Student: A histidine sits among acidic and hydrophobic side chains at a largely helical site on our target, a DUF6415 family natural product biosynthesis protein from Streptomyces. The binder is a nanobody, numbered sequentially along its chain.

Target sequence: MTTAPGTVPRWVPKHDAAALADILAKAKAWQPLVIAGIFEDLDLALESPQPPPVEDLTALIGRLREHFRRLRDIAVSDPKFPPSDELEAVIKQGTPLYEAETPAGYRSALGLARRLAYAVHDLLDELITTLQDTE

Starting nanobody: QVQLQESGGGVVGPGGSLRLACAFSGRTLTLSGIAWFRQTPGEERDFVAAIRLATGRTSYGDFVEGRFTITRDNAKNTVNLQMNFLKPEDTADYYCAAKNYRSIGGQYDYWGQGTQVTVSS

This is the structural model for those sequences.
């Protein structure tokens, strides 16, 4: 896989140009606005010193579910390029969290938000890694 | 800030076993994953193994060939690398690295000091 320190993985193209253009267009359409929104919500869920207030937690969970859904849809959108085993595994592990009902108690809901945040991160990370490997 | 400390390195004969540990502390909720890399003098670092902290999903470098196992212990904030059937070519400095949830792709944000593994007869 990828090695460090600080080394960016080398671009390796290995698909016809039309397929690569479609993958990149979908990823680029997401990058400017949606990626920033994802990181804002990950910060809210995972920054220990400043957990979200109770009134905002349900909304945060909703946004994290939507981030997961959108990333998953990108991953499975083209039957010609099915997700890798790694990407499928991340989707499968996050799906119960995506489908779970929001718990009534604050601590349980915060736990769900944090687990969803990790699932969103893992999905984004694996999806971008897959797109970089196929480019 | 995150701090990483490796331990468990040493000298062992061919076919032997070692268990490396990576203890991490600080703002650990910000970590998405832990990996092990290794490096011999004059060469680039090789990816050894990685684990996603929330799920336990693992990946391994091709040269591992089933001989190493990465595991996590959430209660102790540690990640372990069990190395079995060690060969002389496994001799290297082994580094623990940690990935922040904001880092995407192959970039690791925090690195330990390394622990030496020497396999010799």
């Amino acid at each position: 896989m990828t090695t460090a320190p600080g080394t960016v993985p080398r671009w390796v193209p290995k698909h016809d140009a039309a397929a690569l253009a479609d993958i990149l267009a979908k990823a680029k359409a997401w990058q400017p606005l949606v990626i920033a929104g994802i990181f804002e919500d990950l910060d809210l869920a995972l920054e220990s010193p400043q957990p979200p207030p109770v009134e905002d937690l349900t909304a945060l969970i909703g946004r994290l579910r939507e981030h997961f859904r959108r990333l998953r849809d990108i991953a499975v959108s083209d039957p010609k390029f099915p997700p890798s085993d790694e990407l499928e595994a991340v989707i499968k592990q996050g799906t119960p969290l995506y489908e779970a009902e929001t718990p009534a108690g604050y601590r349980s809901a915060l736990g769900l938000a944090r687990r969803l945040a990790y699932a969103v991160h893992d999905l984004l990370d694996e999806l971008i890694t897959t797109l970089q490997d196929t480019e | 800030q995150v701090q990483l400390q490796e331990s468990g390195g040493g000298v062992v004969g061919p076919g032997g076993s070692l268990r490396l540990a990576c203890a991490f502390s600080g703002r650990t909720l910000t970590l998405s994953g832990i990996a092990w890399f290794r490096q011999t003098p004059g060469e680039e670092r090789d990816f050894v193994a990685a684990i996603r902290l929330a799920t336990g999903r693992t990946s391994y470098g091709d040269f591992v060939e089933g001989r190493f196992t990465i595991t996590r212990d959430n209660a102790k904030n540690t990640v372990n690398l069990q190395m079995n059937f060690l060969k002389p070519e496994d001799t290297a400095d082994y580094y623990c690295a940690a990935k922040n949830y904001r880092s995407i792709g192959g970039q690791y944000d925090y690195w330990g000091q390394g622990t030496q593994v020497t396999v010799s007869s």

Tutor: That histidine is the target's His121. All the structures and binding effects we discuss are computed predictions rather than measurements. Each design is compared with the parent sequence, meaning the best one so far.

Student: The first design changes the binder's arginine 57 to lysine. This CDR2 arginine rests against the target's Ala89. What happens?

Tutor: Predicted affinity decreases, and no reliable binding pose emerges. Lysine keeps the positive charge, so arginine's reach or flat guanidinium group may matter here.

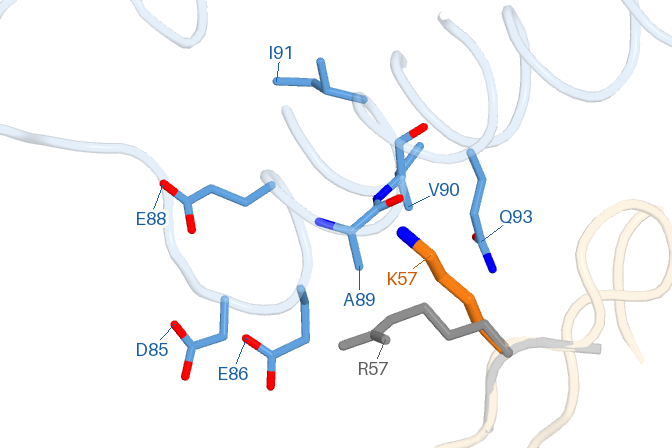
Arginine 57 to lysine is overlaid on the parent pose near Glu86 and Ala89, with the old side chain gray, the new one orange and target residues blue. Here and below, any dashes link polar atoms that lie close in one sampled model; a bond that most other predictions lack is treated as absent in the text.

Student: What about tyrosine 101 to glycine with glycine 106 to lysine, both in CDR3? Tyr101 lies against the target's Leu42, Asp43, Leu46 and His121, hydrogen bonding to Asp43, Glu47 and, through its backbone, His121. Gly106 has no consistent contact.

Tutor: Predicted affinity decreases sharply, leaving the binding geometry uncertain. Losing the well-connected ring is a likely cause, though the lysine may contribute.

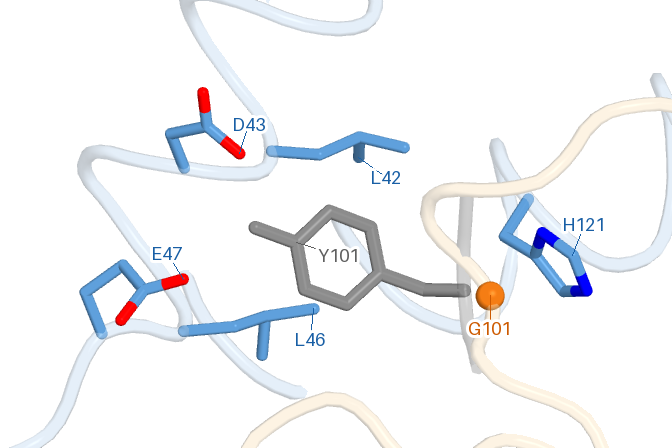
Tyrosine 101 to glycine is overlaid on the parent pose beside target Leu42, Asp43 and Leu46.

Student: Suppose we change tyrosine 101 to leucine and isoleucine 104 to serine? Ile104 touches the target's Phe39, Leu124, Asp125 and Ile128.

Tutor: There is a large decrease in predicted affinity, with no dependable pose. Leucine cannot make tyrosine's side-chain hydrogen bonds, and small, polar serine seems ill suited to a mostly hydrophobic patch. Either could be responsible.

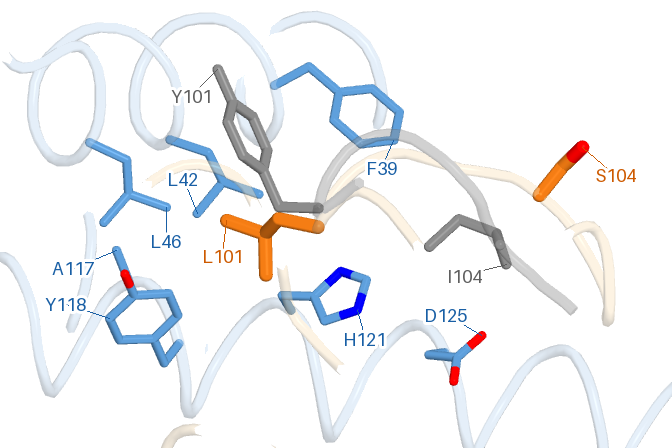
Tyrosine 101 to leucine and isoleucine 104 to serine are overlaid on the parent pose near target Phe39, Leu46 and Asp125.

Student: And tyrosine 101 to serine alone, beside the same target leucines and acids?

Tutor: Predicted affinity again decreases greatly, and the binder cannot be placed reliably. This isolates position 101. A hydroxyl alone seems insufficient, probably because it takes a ring to cover the leucines and hold a hydrogen bond donor near Asp43.

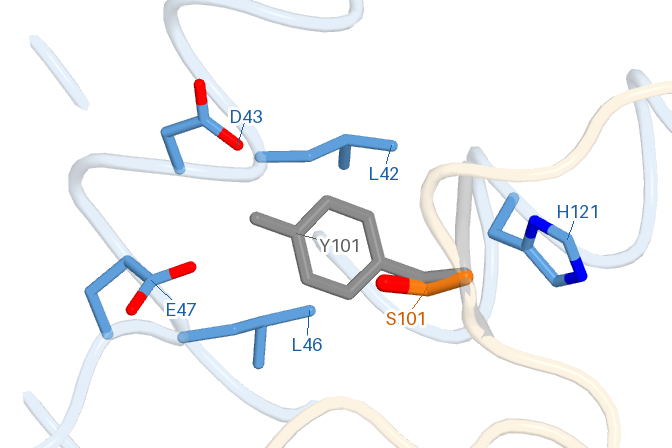
Tyrosine 101 to serine is overlaid on the parent pose near target Leu42, Asp43 and Glu47.

Student: Next door, Arg102 leans on the target's Phe39 and forms a salt bridge with Asp43. What does arginine 102 to isoleucine do?

Tutor: It decreases predicted affinity steeply, and the pose is unresolved. Isoleucine could in principle sit against phenylalanine, but it cannot pair with aspartate, which suggests the salt bridge matters.

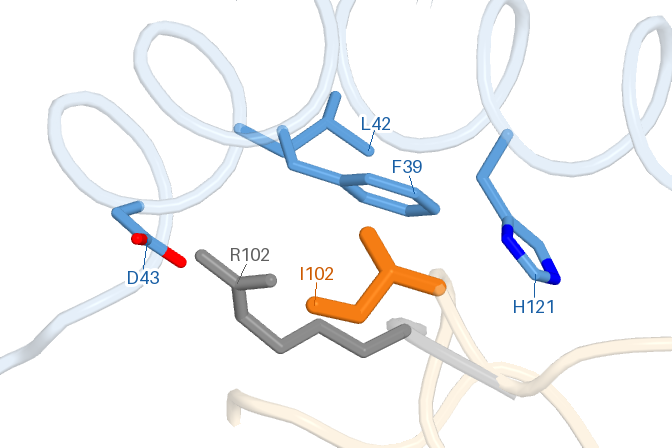
Arginine 102 to isoleucine is overlaid on the parent pose beside target Phe39 and Asp43.

Student: How about threonine 28 to alanine with arginine 57 to tyrosine? Thr28, in CDR1, only grazes the target's Tyr118, while Arg57 meets Ala89.

Tutor: Predicted affinity decreases, without a trustworthy structure to inspect. Given the earlier lysine result, losing Arg57 is a plausible cause, but the two mutations are not separated.

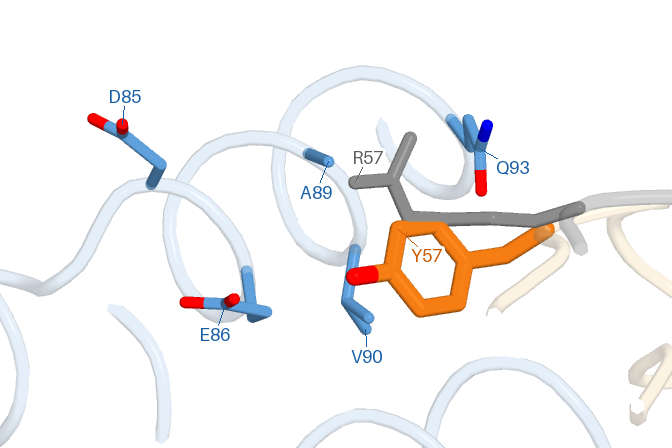
Arginine 57 to tyrosine appears near target Glu86, Ala89 and Gln93.

Student: Now take serine 32 to histidine and arginine 52 to aspartate. Ser32 in CDR1 touches and hydrogen bonds to the target's His121. Arg52 in CDR2 forms salt bridges with Asp122, Asp125 and Glu126.

Tutor: The pair brings a large decrease in predicted affinity and no convincing pose. Aspartate would face three acids that arginine complements, so repulsion is likely. The new histidine's own effect is unknown.

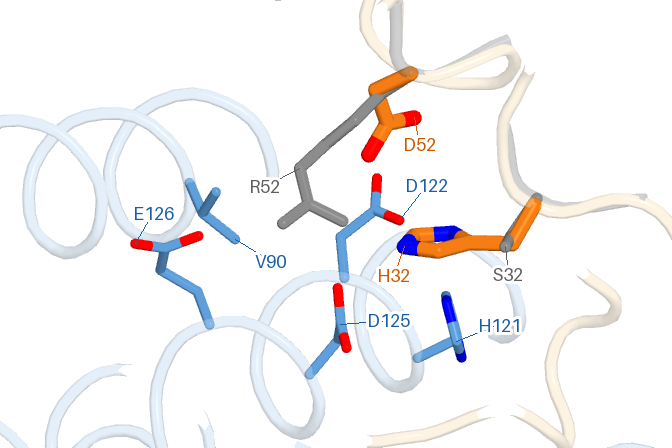
Arginine 52 to aspartate and serine 32 to histidine are overlaid on the parent pose near target His121, Asp122, Asp125 and Glu126.

Student: What follows from isoleucine 104 to valine with glutamine 107 to glutamate? Ile104 occupies the patch around the target's Leu124, and Gln107 has no regular partner.

Tutor: Predicted affinity increases greatly, and this becomes the parent sequence. The binder shifts, with Val104 meeting the target's Leu20, Leu124 and Asp125. Glu107 lies against the target's Lys14 and hydrogen bonds to the His15 backbone. The smaller hydrophobic residue may let CDR3 settle differently, and glutamate may suit the nearby lysine, but neither earns the credit alone.

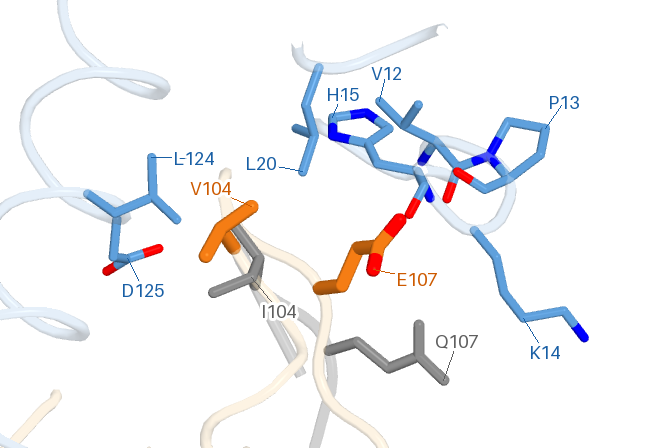
Isoleucine 104 to valine and glutamine 107 to glutamate appear with target Lys14, His15, Leu20 and Leu124.

Student: On that parent sequence, Thr30 touches the target's Glu47, and Ala54 touches Tyr118. What about threonine 30 to isoleucine plus alanine 54 to tyrosine?

Tutor: Predicted affinity decreases substantially, and the arrangement becomes uncertain. Tyrosine may be too bulky where a methyl group fits against Tyr118, and isoleucine removes a polar group beside an acid.

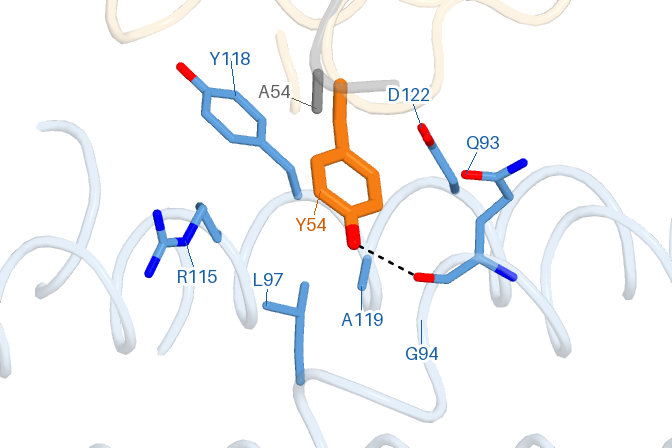
Alanine 54 to tyrosine appears among target Gln93, Tyr118 and Asp122.

Student: Ser59 in CDR2 makes no lasting contact. How does serine 59 to lysine fare?

Tutor: Predicted affinity increases, so Lys59 joins the parent sequence. It reaches the target's Glu86, although the binder's Glu107 loses its hydrogen bond to the His15 backbone. A long, positive side chain probably suits this acidic area, which also includes Glu126.

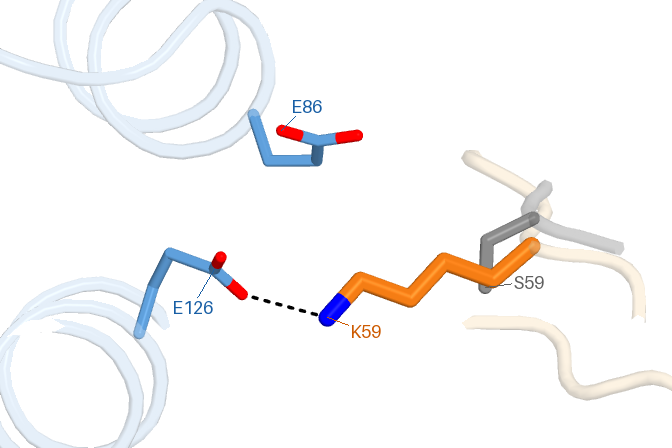
Serine 59 to lysine appears with target Glu86 and Glu126.

Student: Asp109 in CDR3 forms a salt bridge with the target's Lys14. What happens with aspartate 109 to proline?

Tutor: The decrease in predicted affinity is large. The pose moves, and proline rests on the target's Trp11. That contact apparently cannot replace the charge pair, and proline's rigid backbone may also distort the loop.

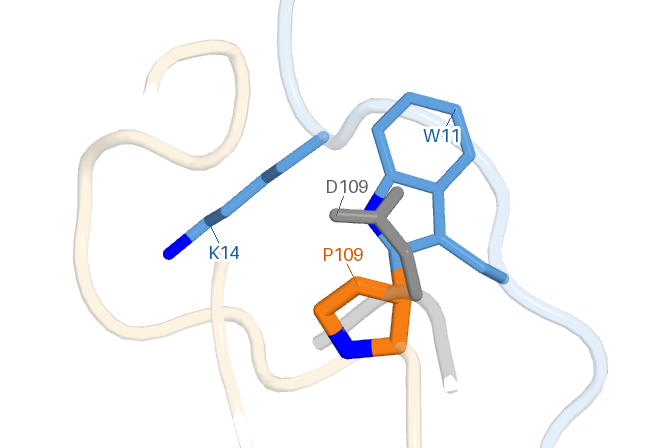
Aspartate 109 to proline appears beside target Trp11 and Lys14.

Student: And serine 103 to threonine? This CDR3 serine only brushes the target's Lys14, His121 and Asp125.

Tutor: Predicted affinity is essentially unchanged, so the parent sequence stays. Threonine skims His121 and Asp125, while a shift brings the binder's Leu29 against the target's Leu46 and Arg114. The extra methyl seems tolerated, but the added contacts bring no clear benefit.

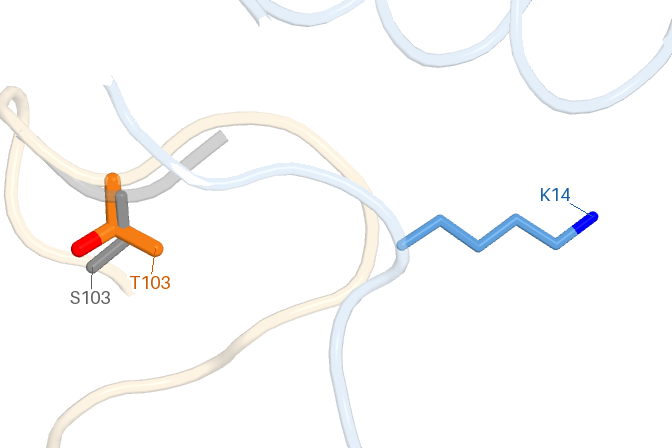
Serine 103 to threonine appears near target Lys14.

Student: What if we change serine 103 to leucine, along with leucine 31 to isoleucine? Leu31 in CDR1 has only a glancing contact with the target's Tyr118.

Tutor: Here predicted affinity decreases. Both new side chains remain marginal to the interface, and the binder's Lys99 gains packing against Asp125. These contacts do not explain the loss.

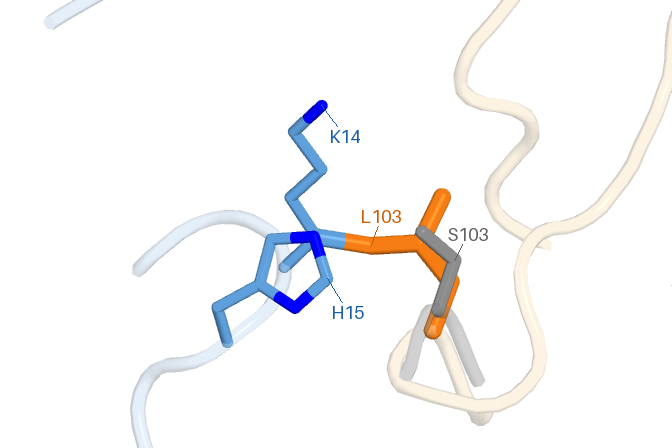
Serine 103 to leucine appears near target Lys14 and His15.

Student: Consider threonine 55 to alanine with arginine 102 to asparagine. Thr55 in CDR2 touches the target's Gln93, and Arg102 still engages Phe39 and Asp43.

Tutor: Predicted affinity decreases sharply, with no reliable placement. Asparagine, like isoleucine, lacks the charge to pair with Asp43, so the same explanation fits, though trimming Thr55 may add to the cost.

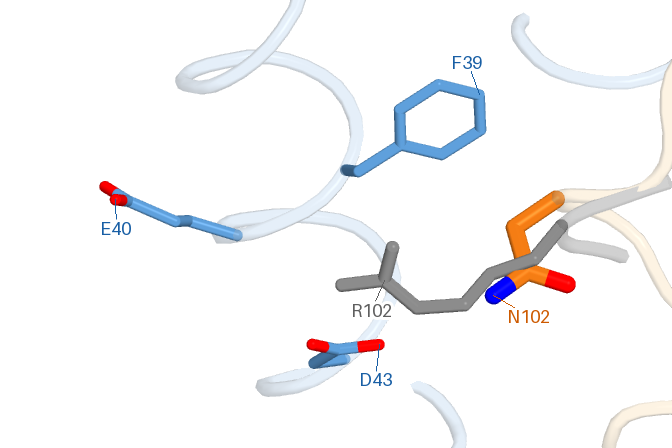
Arginine 102 to asparagine is overlaid on the parent pose near target Phe39, Glu40 and Asp43.

Student: What about arginine 57 to tyrosine, this time with valine 104 to alanine? Arg57 meets the target's Ala89, and Val104 now contacts Leu20, Leu124, Asp125 and Ile128.

Tutor: This design shows a large decrease in predicted affinity and no settled pose. Alanine may be too small for the hydrophobic patch, although the tyrosine also appears in an earlier design that loses ground.

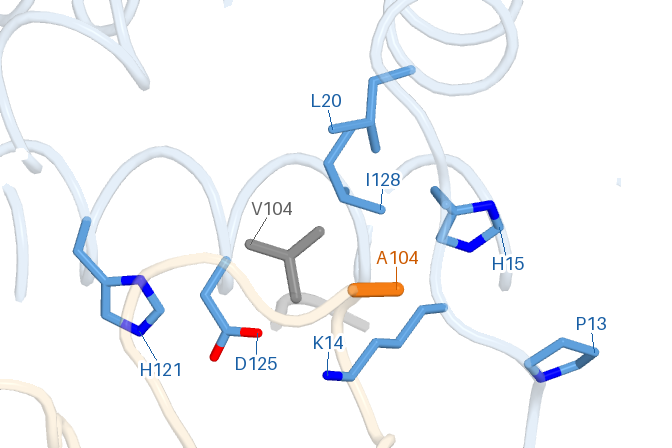
Valine 104 to alanine is overlaid on the parent pose near target Leu20, Asp125 and Ile128.

Student: How do serine 32 to methionine and tyrosine 101 to histidine fare together? Ser32 hydrogen bonds to the target's His121. Tyr101 lies against Leu42, Asp43, Leu46 and Glu47, with hydrogen bonds to Asp43 and, through its backbone, His121.

Tutor: Predicted affinity increases, and both mutations enter the parent sequence. Met32 lies against Tyr118 and His121. His101 keeps the contacts with Leu42, Leu46 and Glu47 and the hydrogen bond to Asp43. As the pose shifts, the binder's Leu29 gains Leu46 and Arg114 as partners and its Thr30 gains Leu46, while its Arg27 loses a salt bridge to Glu47.

Unlike glycine, leucine or serine, histidine offers both a ring and a hydrogen bonding group, which may preserve tyrosine's role while methionine adds nonpolar contact. Their separate contributions are unknown.

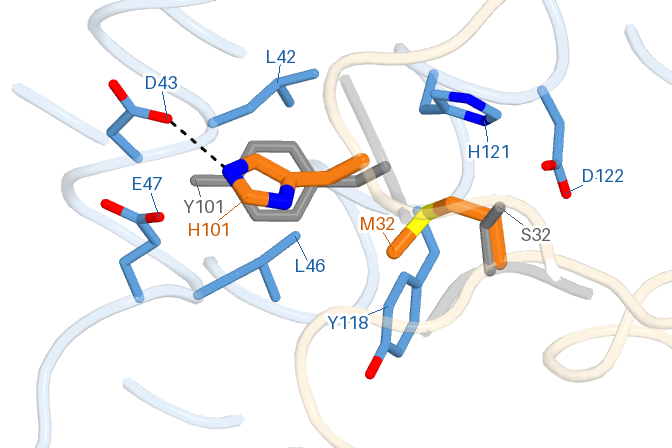
Tyrosine 101 to histidine and serine 32 to methionine appear with target Asp43, Leu46, Tyr118 and His121.

Student: Glu107 now rests on the target's Lys14 and hydrogen bonds to His15 and to the backbones of both. What does glutamate 107 to tyrosine do?

Tutor: Predicted affinity holds about level, and the parent sequence keeps glutamate. Tyrosine finds no stable partner, and the binder's Thr30 loses contact with Leu46. The contacts do not explain why this costs so little; perhaps glutamate's hydrogen bonds gain little over bonds to water.

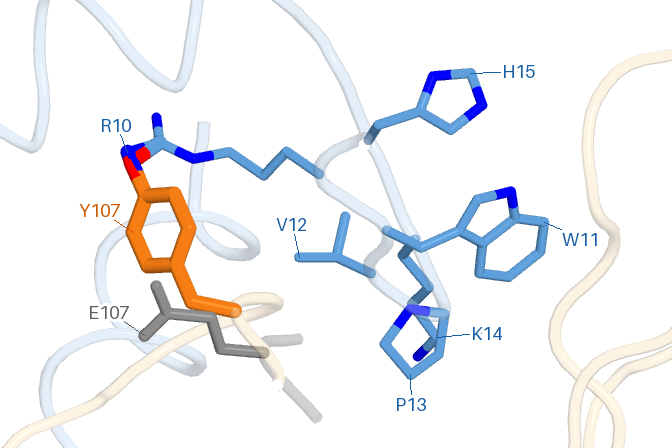
Glutamate 107 to tyrosine appears near target Pro13, Lys14 and His15.

Student: Which design is best overall?

Tutor: It is the one carrying serine 32 to methionine, serine 59 to lysine, tyrosine 101 to histidine, isoleucine 104 to valine and glutamine 107 to glutamate. Predicted affinity increases greatly over the start, and the interface is modelled with confidence.

Final sequence: QVQLQESGGGVVGPGGSLRLACAFSGRTLTLMGIAWFRQTPGEERDFVAAIRLATGRTKYGDFVEGRFTITRDNAKNTVNLQMNFLKPEDTADYYCAAKNHRSVGGEYDYWGQGTQVTVSS

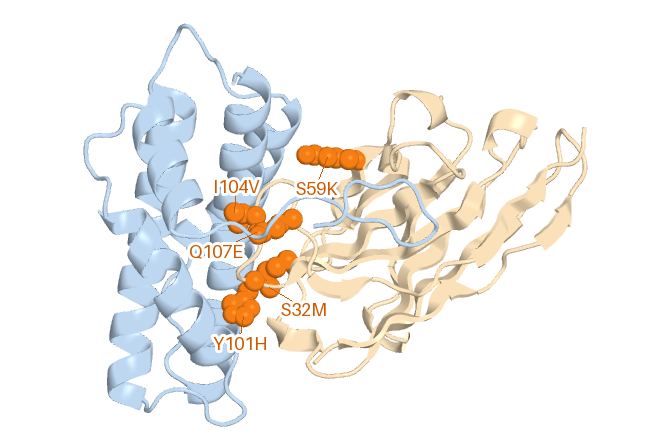
The final complex shows the target in pale blue and the binder in pale orange, with side chains that differ from the start as orange spheres.

Student: So what does this target want from a binder?

Tutor: The predictions favor positive side chains facing its acids: binder Arg52 against Asp122, Asp125 and Glu126, Lys99 against Asp125, Arg102 against Asp43, and Lys59 by Glu86 and Glu126. The charges reverse at the target's Lys14, which pairs with binder Asp109. Nearby, the binder's framework residues Arg45, Tyr95 and Trp111 gather around the target's Pro9.

They also favor a hydrogen bonding ring at binder position 101 and a medium-sized hydrophobic residue such as valine at 104. Methionine fits at 32, against the target's Tyr118 and His121, and position 54 probably needs to stay small, though the evidence for 32, 54 and 104 comes from paired mutations. Arginine is preferred at 57, while 103 accepts serine or threonine and 107 accepts glutamate or tyrosine.

The predictions argue against removing the charges at 52, 102 or 109, giving up the ring at 101, or shrinking 104 to alanine or serine.